# Reading the interface of a minibinder for an SprT-like protein

The surface this binder covers is mostly helical, with aromatic and aliphatic side chains lying among charged ones. It belongs to an SprT-like domain-containing protein from Lachnospiraceae, and the binder is a three-helix miniprotein of 69 residues.

Target sequence: MMTVHILGEEWKIKFRKAEKDPLLGERDGYADRSIRTIFIAKDRGTSGFHDYDEYKRSVVRHEILHAFLIESGLDNNWKHADEFGHDETMVDWVAIQFPKLQKAFEEAGVM

Starting binder: SSGEWKEDREILIFMFEFFVKKVENDKNASKELKEMAKTAKKFIKALKSLNQEQAEKLLELILKQLGMI

The predicted pose of the binder on its target:
């Protein structure tokens, strides 16, 4: 239903009941590279959040960052980029995207 | 929830620190790359000073600029 593009690859965002997916019993969302899909847990009705939709958007942003790490080849090893030979790719990506990154910091008003 | 934001900030800080380190250690880095590294140091400082609300907003803006949302 919902799609995003990460490093030129299309990813889907799907919502599932936690009862039907064991990984969503342990976490609010996850990214699955094998099918390029982000899965987000549906509201169980017991969350206690007054703005559950904003909470879900925060989870989606978090999982998109992880999908980015997956597409860049780092996955959960991002702290070890030198050890896995991803140093040139990460440096080049930051350099190519730099105007966009700078715009985001300026728009946030934190520069 | 607060743990997720902390990890996201750590990932962003690492990416910019990694960039800065590689550029500053590259004898042949272009003037353009060196200027980007100076700016990236400002990004790192900003990321380290943000509260949770500011960090979530910044991540949203980054993803929007990158076309990911």
């Amino acid at each position: 239903m919902m799609t995003v593009h990460i490093l030129g690859e299309e990813w889907k965002i799907k919502f599932r009941k936690a009862e039907k997916d064991p990984l969503l019993g342990e976490r609010d969302g996850y990214a699955d590279r094998s099918i390029r899909t982000i899965f987000i847990a549906k509201d169980r009705g017991t969350s206690g959040f007054h703005d559950y939709d904003e909470y879900k958007r925060s989870v989606v942003r978090h999982e998109i960052l992880h999908a980015f790490l997956i597409e860049s080849g780092l996955d959960n090893n991002w702290k070890h980029a030198d050890e896995f030979g991803h140093d040139e790719t990460m440096v080049d990506w930051v350099a190519i995207q730099f105007p966009k990154l700078q715009k985001a910091f300026e728009e946030a008003g934190v520069m | 929830s607060s743990g997720e934001w902390k990890e996201d900030r750590e990932i962003l800080i690492f990416m910019f620190e990694f960039f800065v380190k590689k550029v500053e250690n590259d004898k042949n880095a272009s003037k353009e790359l060196k200027e980007m590294a100076k700016t990236a140091k400002k990004f790192i400082k900003a990321l380290k000073s943000l509260n949770q609300e500011q960090a979530e907003k910044l991540l949203e803006l980054i993803l929007k600029q990158l076309g990911m949302i």

All structures and binding effects here are computed, not measured. Each variant mutates the binder and is compared with the parent sequence, the best design so far.

## 1. Phe19Asn

Phe19, in the binder's first helix, rests on target Val91, Val94 and Ala95. Is the Phe19Asn variant a stronger binder than the parent sequence?

Prediction: No, far weaker. No reliable binding pose emerges. A small polar amide probably cannot replace a ring covering this nonpolar patch.

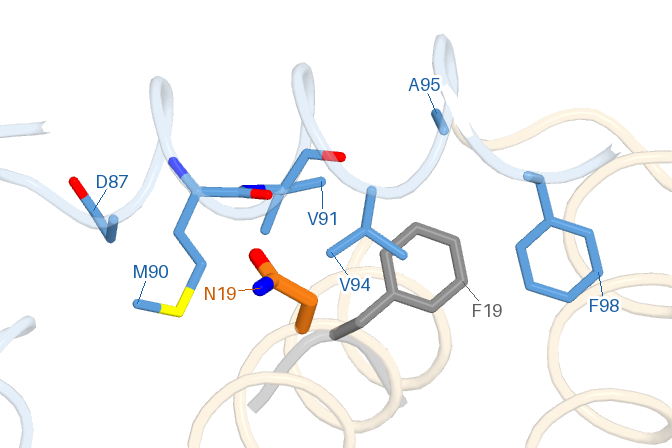
Phe19Asn overlaid on the parent's pose near target Val91, Val94 and Ala95, with the old side chain gray, the new one orange and target residues blue. Only one of the repeated predictions is pictured each time, with dashes for its possible hydrogen bonds; the text goes by what most predictions agree on, which may be fewer bonds.

## 2. Ala40Ser, Phe43His and Leu58Met

In the second helix, Ala40 touches target Phe98, and Phe43 meets target Phe98, Leu101, Gln102, Phe105 and Met111. Third-helix Leu58 contacts target Phe105 and Ala108. Say we made all three mutations: gain, loss or no real change?

Prediction: A large loss. The binder cannot be placed confidently. Polar histidine among greasy neighbors is a plausible cause, though no mutation is isolated.

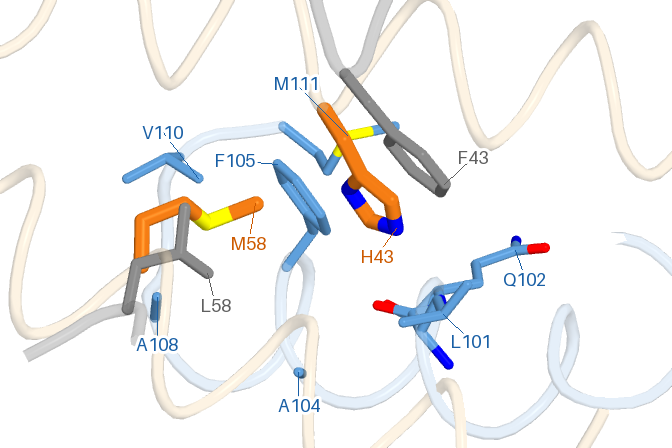
Phe43His and Leu58Met overlaid on the parent's pose near target Leu101, Phe105 and Met111.

## 3. Ala40Ile

Ala40's only target partner is Phe98. How should Ala40Ile rank against the parent sequence?

Prediction: Below it. Isoleucine still touches Phe98, but binder Ile11, Phe14 and Leu66 lose target Leu65, Lys79 and Leu101, respectively. The extra bulk may shift how the binder sits.

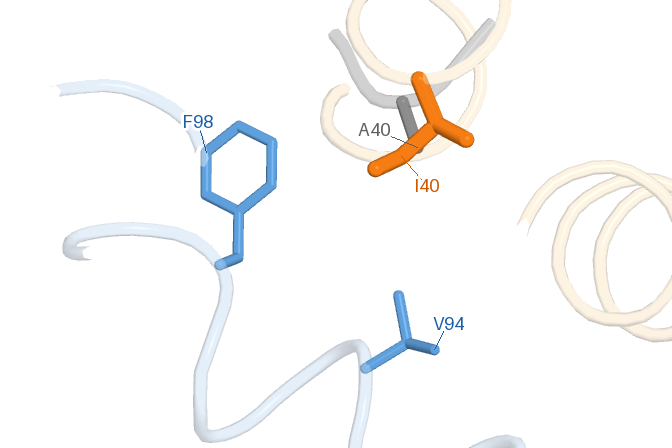
Ala40Ile beside target Val94 and Phe98.

## 4. Asp8Glu and Met15Gln

In the first helix, Asp8 hydrogen-bonds to target His62 and touches target Leu65, while Met15 nestles against target Phe68, Met90 and Trp93. Could Asp8Glu with Met15Gln tighten the hold?

Prediction: No, a much looser hold. The pose becomes uncertain. Burying glutamine's amide could be costly, as could lengthening the hydrogen-bonding acid.

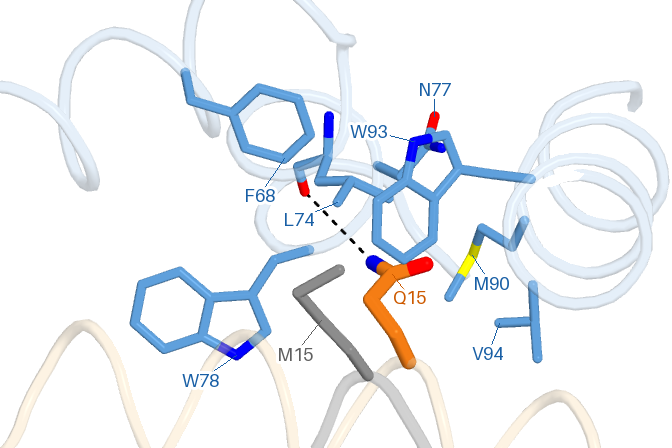
Met15Gln among target Phe68, Met90 and Trp93.

## 5. Glu4Met and Thr39Asn

First-helix Glu4 touches target His62 and lies near the like charge of target Asp28. Second-helix Thr39 leans on target Phe98. What would you expect from Glu4Met with Thr39Asn?

Prediction: Expect much weaker binding. No dependable complex is modelled. Asparagine lacks threonine's methyl group and suits helices poorly, but this variant cannot separate the two mutations.

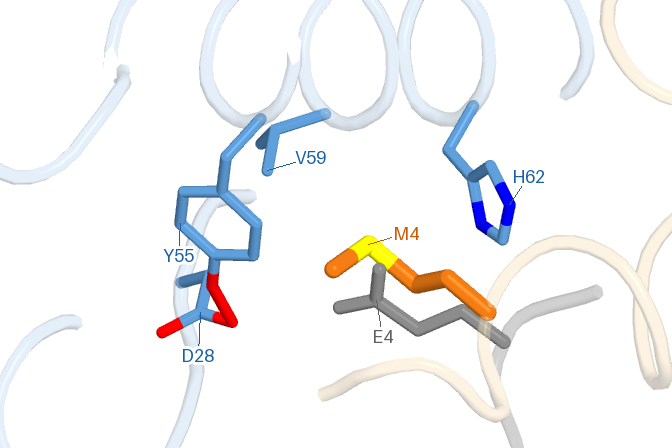
Glu4Met near target Asp28, Val59 and His62.

## 6. Glu4Leu

Here only Glu4 changes, beside target His62 and Asp28. Is Glu4Leu a stronger binder than the parent sequence?

Prediction: No, about equivalent. Leucine keeps His62, adds target Val59 and removes the charge repulsion. That looks favorable, yet it does not displace the parent.

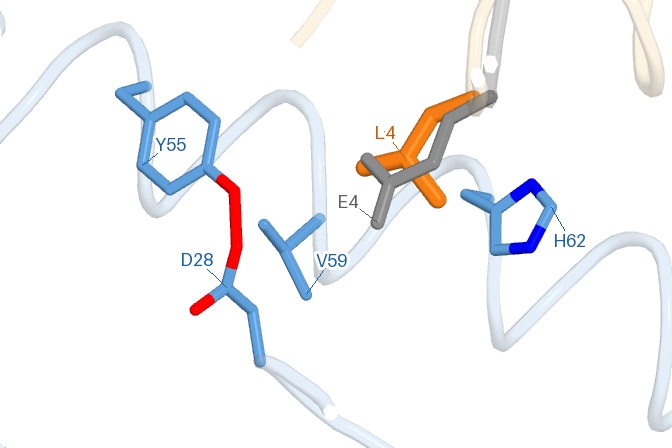
Glu4Leu near target Asp28, Val59 and His62.

## 7. Lys48Glu

Lys48, in the second helix, makes no lasting target contact. Say we reversed its charge with Lys48Glu: does binding change?

Prediction: No real change. Glutamate also stays clear of the target, which probably explains the tolerance, although a few contacts shift elsewhere.

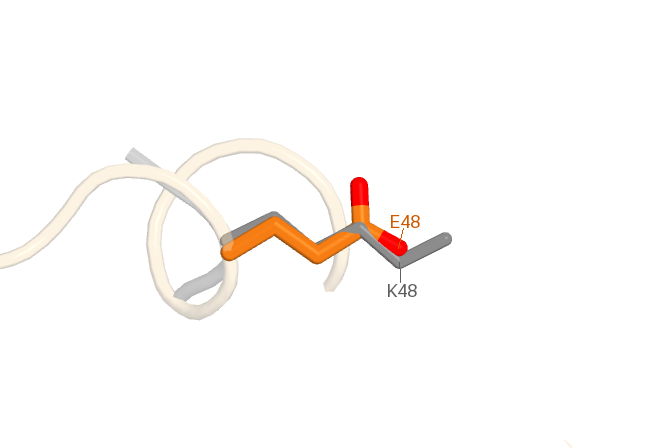
Lys48Glu, with no target residue close enough to draw.

## 8. Met36Phe and Gln65Asp

Second-helix Met36 lies against target Ala95 and Phe98. Third-helix Gln65 touches target Lys100, Lys103 and Ala104 and hydrogen-bonds to target Glu107. Where should Met36Phe with Gln65Asp rank?

Prediction: Far below the parent sequence. No trustworthy pose is found. Aspartate might repel Glu107, the rigid ring might crowd its neighbors, or both.

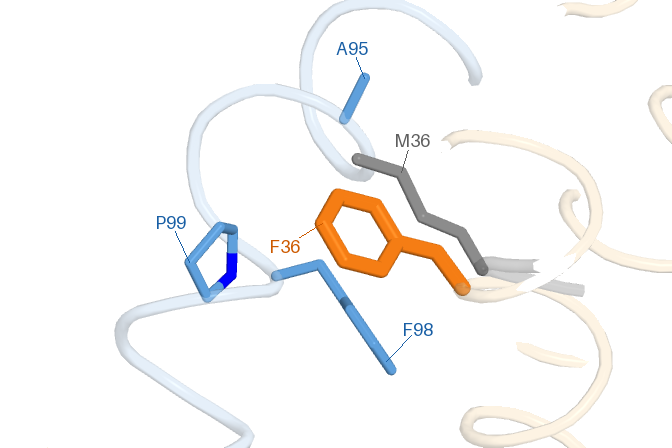
Met36Phe beside target Ala95, Phe98 and Pro99.

## 9. Glu10Trp

Glu10, in the first helix, only grazes target Trp78 and Lys79. Could Glu10Trp give a tighter hold?

Prediction: No, the hold stays similar. Tryptophan finds no steady partner, and contacts elsewhere are both gained and lost. A large ring apparently offers little at this rim position.

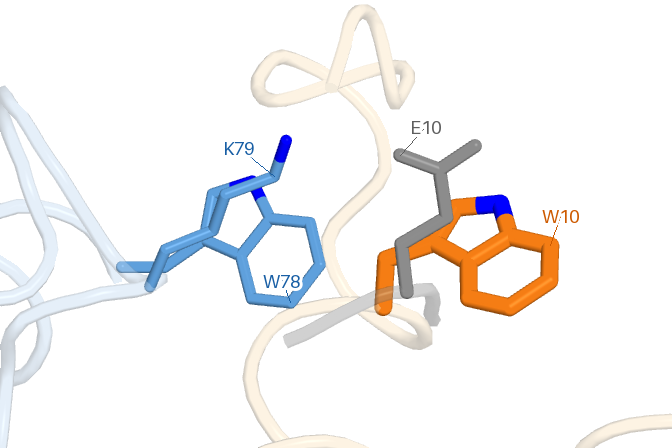
Glu10Trp near target Trp78 and Lys79.

## 10. Phe43Tyr and Ile62Tyr

Binder Phe43 and third-helix Ile62 both touch target Phe105, and Ile62 also meets target Ala104. What would you expect with tyrosine at both positions?

Prediction: Expect far weaker binding. The binder's placement is unresolved. Buried hydroxyls may lack partners, or position 62 may have no room for a ring.

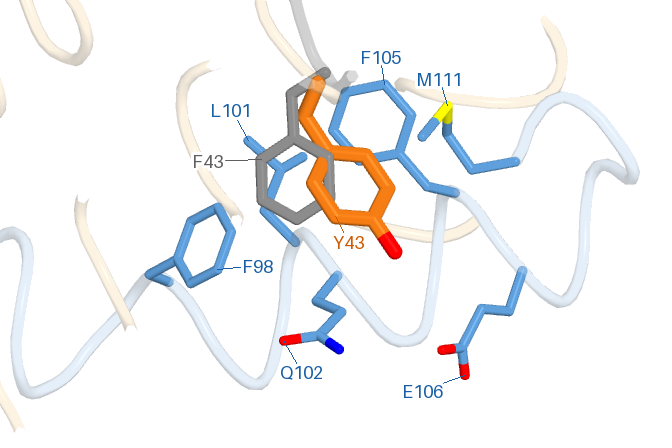
Phe43Tyr near target Phe98, Leu101, Phe105 and Met111.

## 11. Glu7Ala, Ile11Ala and Phe19Arg

Along the first helix, Glu7 touches target His62, Ile11 meets target Leu65, Leu69 and Trp78, and Phe19 covers target Val91, Val94 and Ala95. Is this triple variant a stronger binder?

Prediction: No, far weaker. No convincing pose remains. Arginine on the nonpolar patch would echo the trouble with Phe19Asn, though the alanines also remove packing surface.

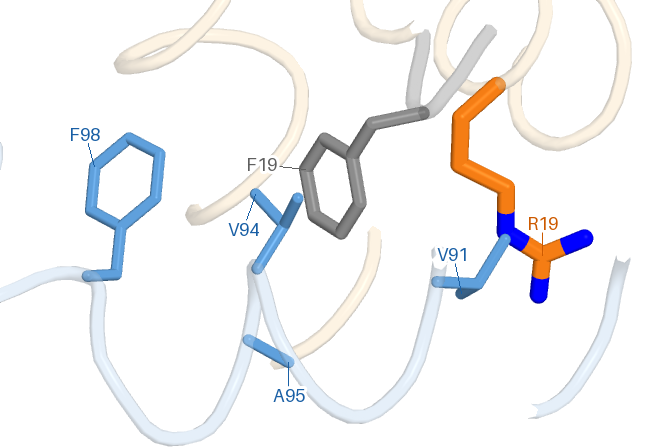
Phe19Arg overlaid on the parent's pose near target Val91, Val94 and Ala95.

## 12. Glu4Leu, Glu7Ala and Asp8Gln

All three binder acids touch target His62, Asp8 with a hydrogen bond. Say we replaced them together: gain, loss or neither?

Prediction: A loss. Leu4 keeps His62, Ala7 has no steady contact, and Gln8 retains only target Leu65. Since Glu4Leu alone is neutral, the lost histidine contacts at positions 7 and 8 are the likelier cause.

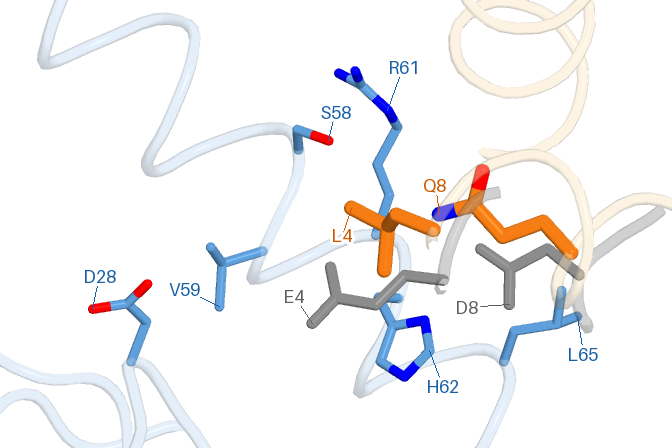
Glu4Leu and Asp8Gln near target Val59, His62 and Leu65.

## 13. Ala40Asn and Ile69Arg

Binder Ala40 abuts target Phe98, while the binder's terminal Ile69 just brushes target Ile64. How should Ala40Asn with Ile69Arg rank?

Prediction: Far below the parent sequence. The model settles on no clear pose. Together with Ala40Ile, this suggests little room at position 40, although arginine may contribute.

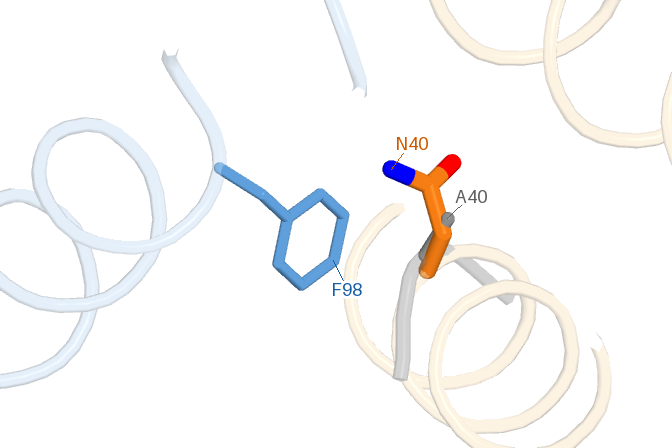
Ala40Asn overlaid on the parent's pose beside target Phe98.

## 14. Met36Gln

Binder Met36 touches target Ala95 and Phe98. Could Met36Gln tighten the hold?

Prediction: Yes, a tighter hold. Glutamine keeps Phe98 and gives up Ala95, while binder Phe19 now reaches Phe98 too. A flexible polar side chain may suit this edge, though the contacts do not fully explain the gain. This variant becomes the parent sequence.

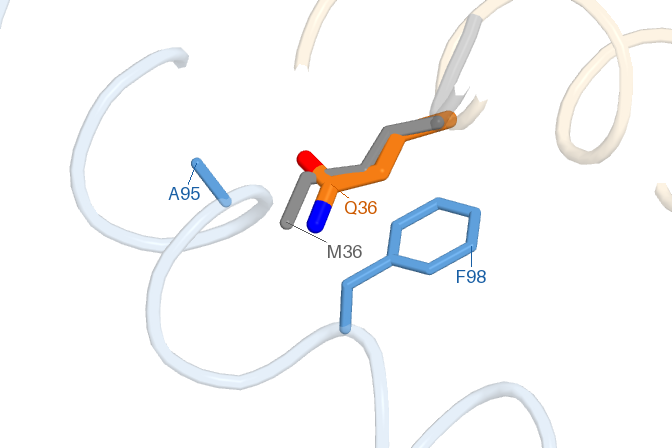
Met36Gln beside target Ala95 and Phe98.

## 15. Phe43Trp, Glu60Asp and Leu66Thr

In this parent, Phe43 contacts target Phe98, Gln102, Phe105 and Met111. On the third helix, Glu60 touches target Arg61, and Leu66 meets target Trp93, Gln97, Lys100 and Leu101. What would you expect from these three mutations?

Prediction: Expect stronger binding. Trp43 adds target Leu101, Asp60 forms a salt bridge with Arg61, and Thr66 lets go of Lys100 alone. Elsewhere, binder Glu7 gains a hydrogen bond to target His66, and binder Phe19 loses Phe98. Fuller packing and the charge pair may both help, but credit cannot be divided. All three mutations carry forward.

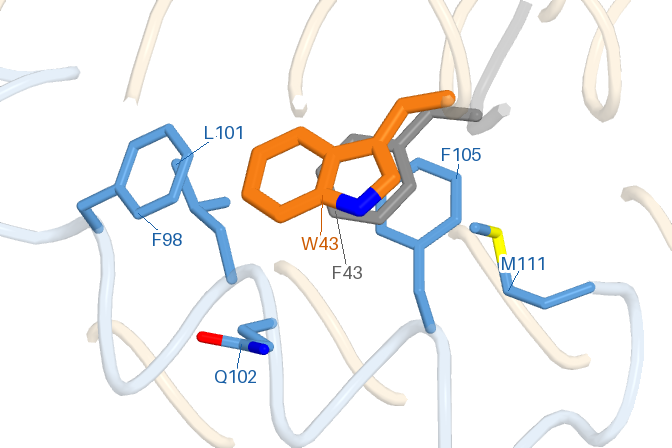
Phe43Trp among target Phe98, Leu101, Gln102, Phe105 and Met111.

## 16. Glu4Met and Thr39Ile

Binder Glu4 still sits by target His62 and Asp28, and binder Thr39 by target Phe98. Is Glu4Met with Thr39Ile a stronger binder than the parent sequence?

Prediction: Yes, stronger. Met4 sheds the repulsion and spans target Ser58, Val59 and His62, while Ile39 offers Phe98 a wholly nonpolar surface. Neither is isolated, but the contrast with variant 5, despite its different parent, points to Asn39 as the problem there. Both mutations join the parent sequence.

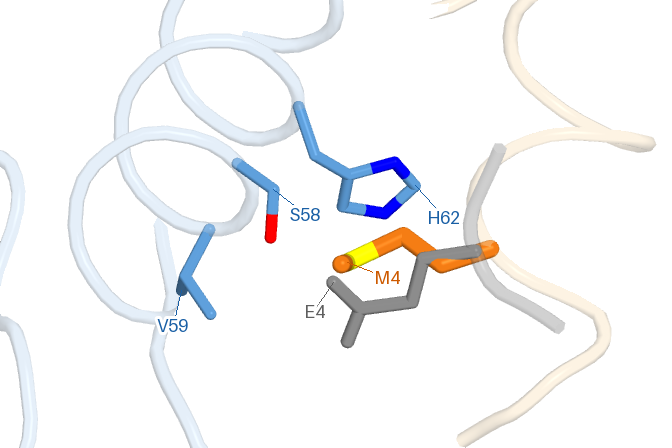
Glu4Met against target Ser58, Val59 and His62.

## 17. Ile11Tyr

Binder Ile11 sits against target Leu65, Leu69 and Trp78. Say we introduced Ile11Tyr: gain, loss or no real change?

Prediction: A loss. Tyrosine trades Trp78 for target Phe68. Despite some new contacts elsewhere, binder Glu7 loses its hydrogen bond to target His66, and binder Phe14 loses target Met90. The ring probably unsettles its neighbors, and Ile11 stays.

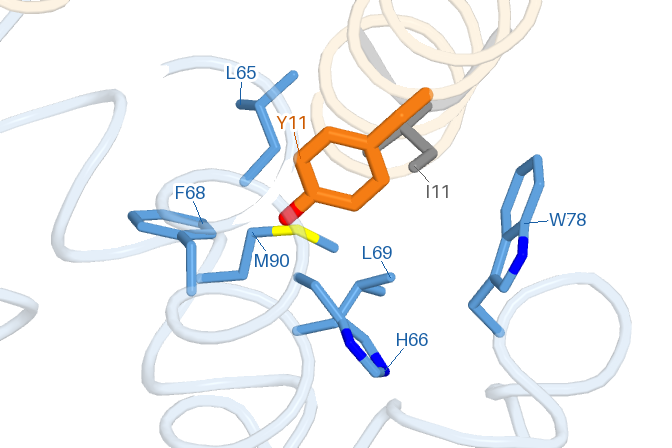
Ile11Tyr among target Leu65, Phe68, Leu69 and Trp78.

## What this target wants

The best design is variant 16, carrying Glu4Met, Met36Gln, Thr39Ile, Phe43Trp, Glu60Asp and Leu66Thr. It is predicted to bind far better than the starting design, with a confidently modelled interface.

Final binder: SSGMWKEDREILIFMFEFFVKKVENDKNASKELKEQAKIAKKWIKALKSLNQEQAEKLLDLILKQTGMI

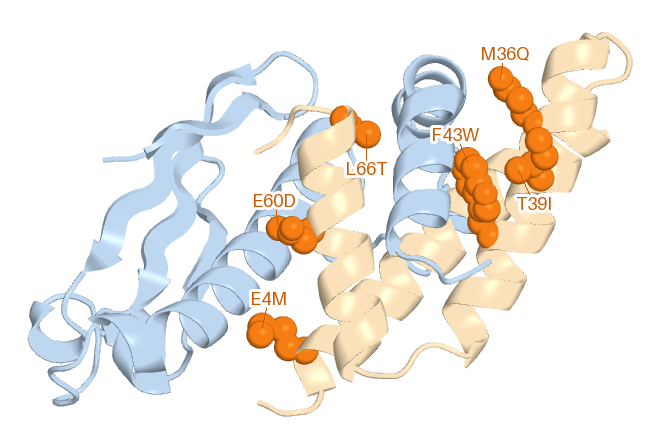
The final complex, with the target pale blue, the binder pale orange and side chains that differ from the start as orange spheres.

The predictions favor a broad nonpolar core. On the binder's first helix, that means aliphatic Ile11 against target Leu65, Leu69 and Trp78, Met15 against target Phe68, Met90 and Trp93, and aromatic Phe19 over target Val91, Val94 and Ala95. Binder Phe14, Phe16 and Phe18 extend this surface but are never varied. Around target Phe98, the favored binder combination is glutamine at 36, isoleucine at 39, small alanine at 40 and tryptophan at 43, which also reaches target Leu101 and Phe105.

At the edges, the predictions favor matched polar partners: binder Glu7 and Asp8 for target His66 and His62, Asp60 for target Arg61, and Gln65 for target Glu107. Binder position 4 accepts a nonpolar side chain, while the mutations at positions 10 and 48 make little difference.

They disfavor asparagine at binder position 19, extra bulk at 11 or 40, and removing the acids at 7 and 8 together. More polar replacements at 15, 39 and 43 also look risky, although that evidence comes only from combined mutations.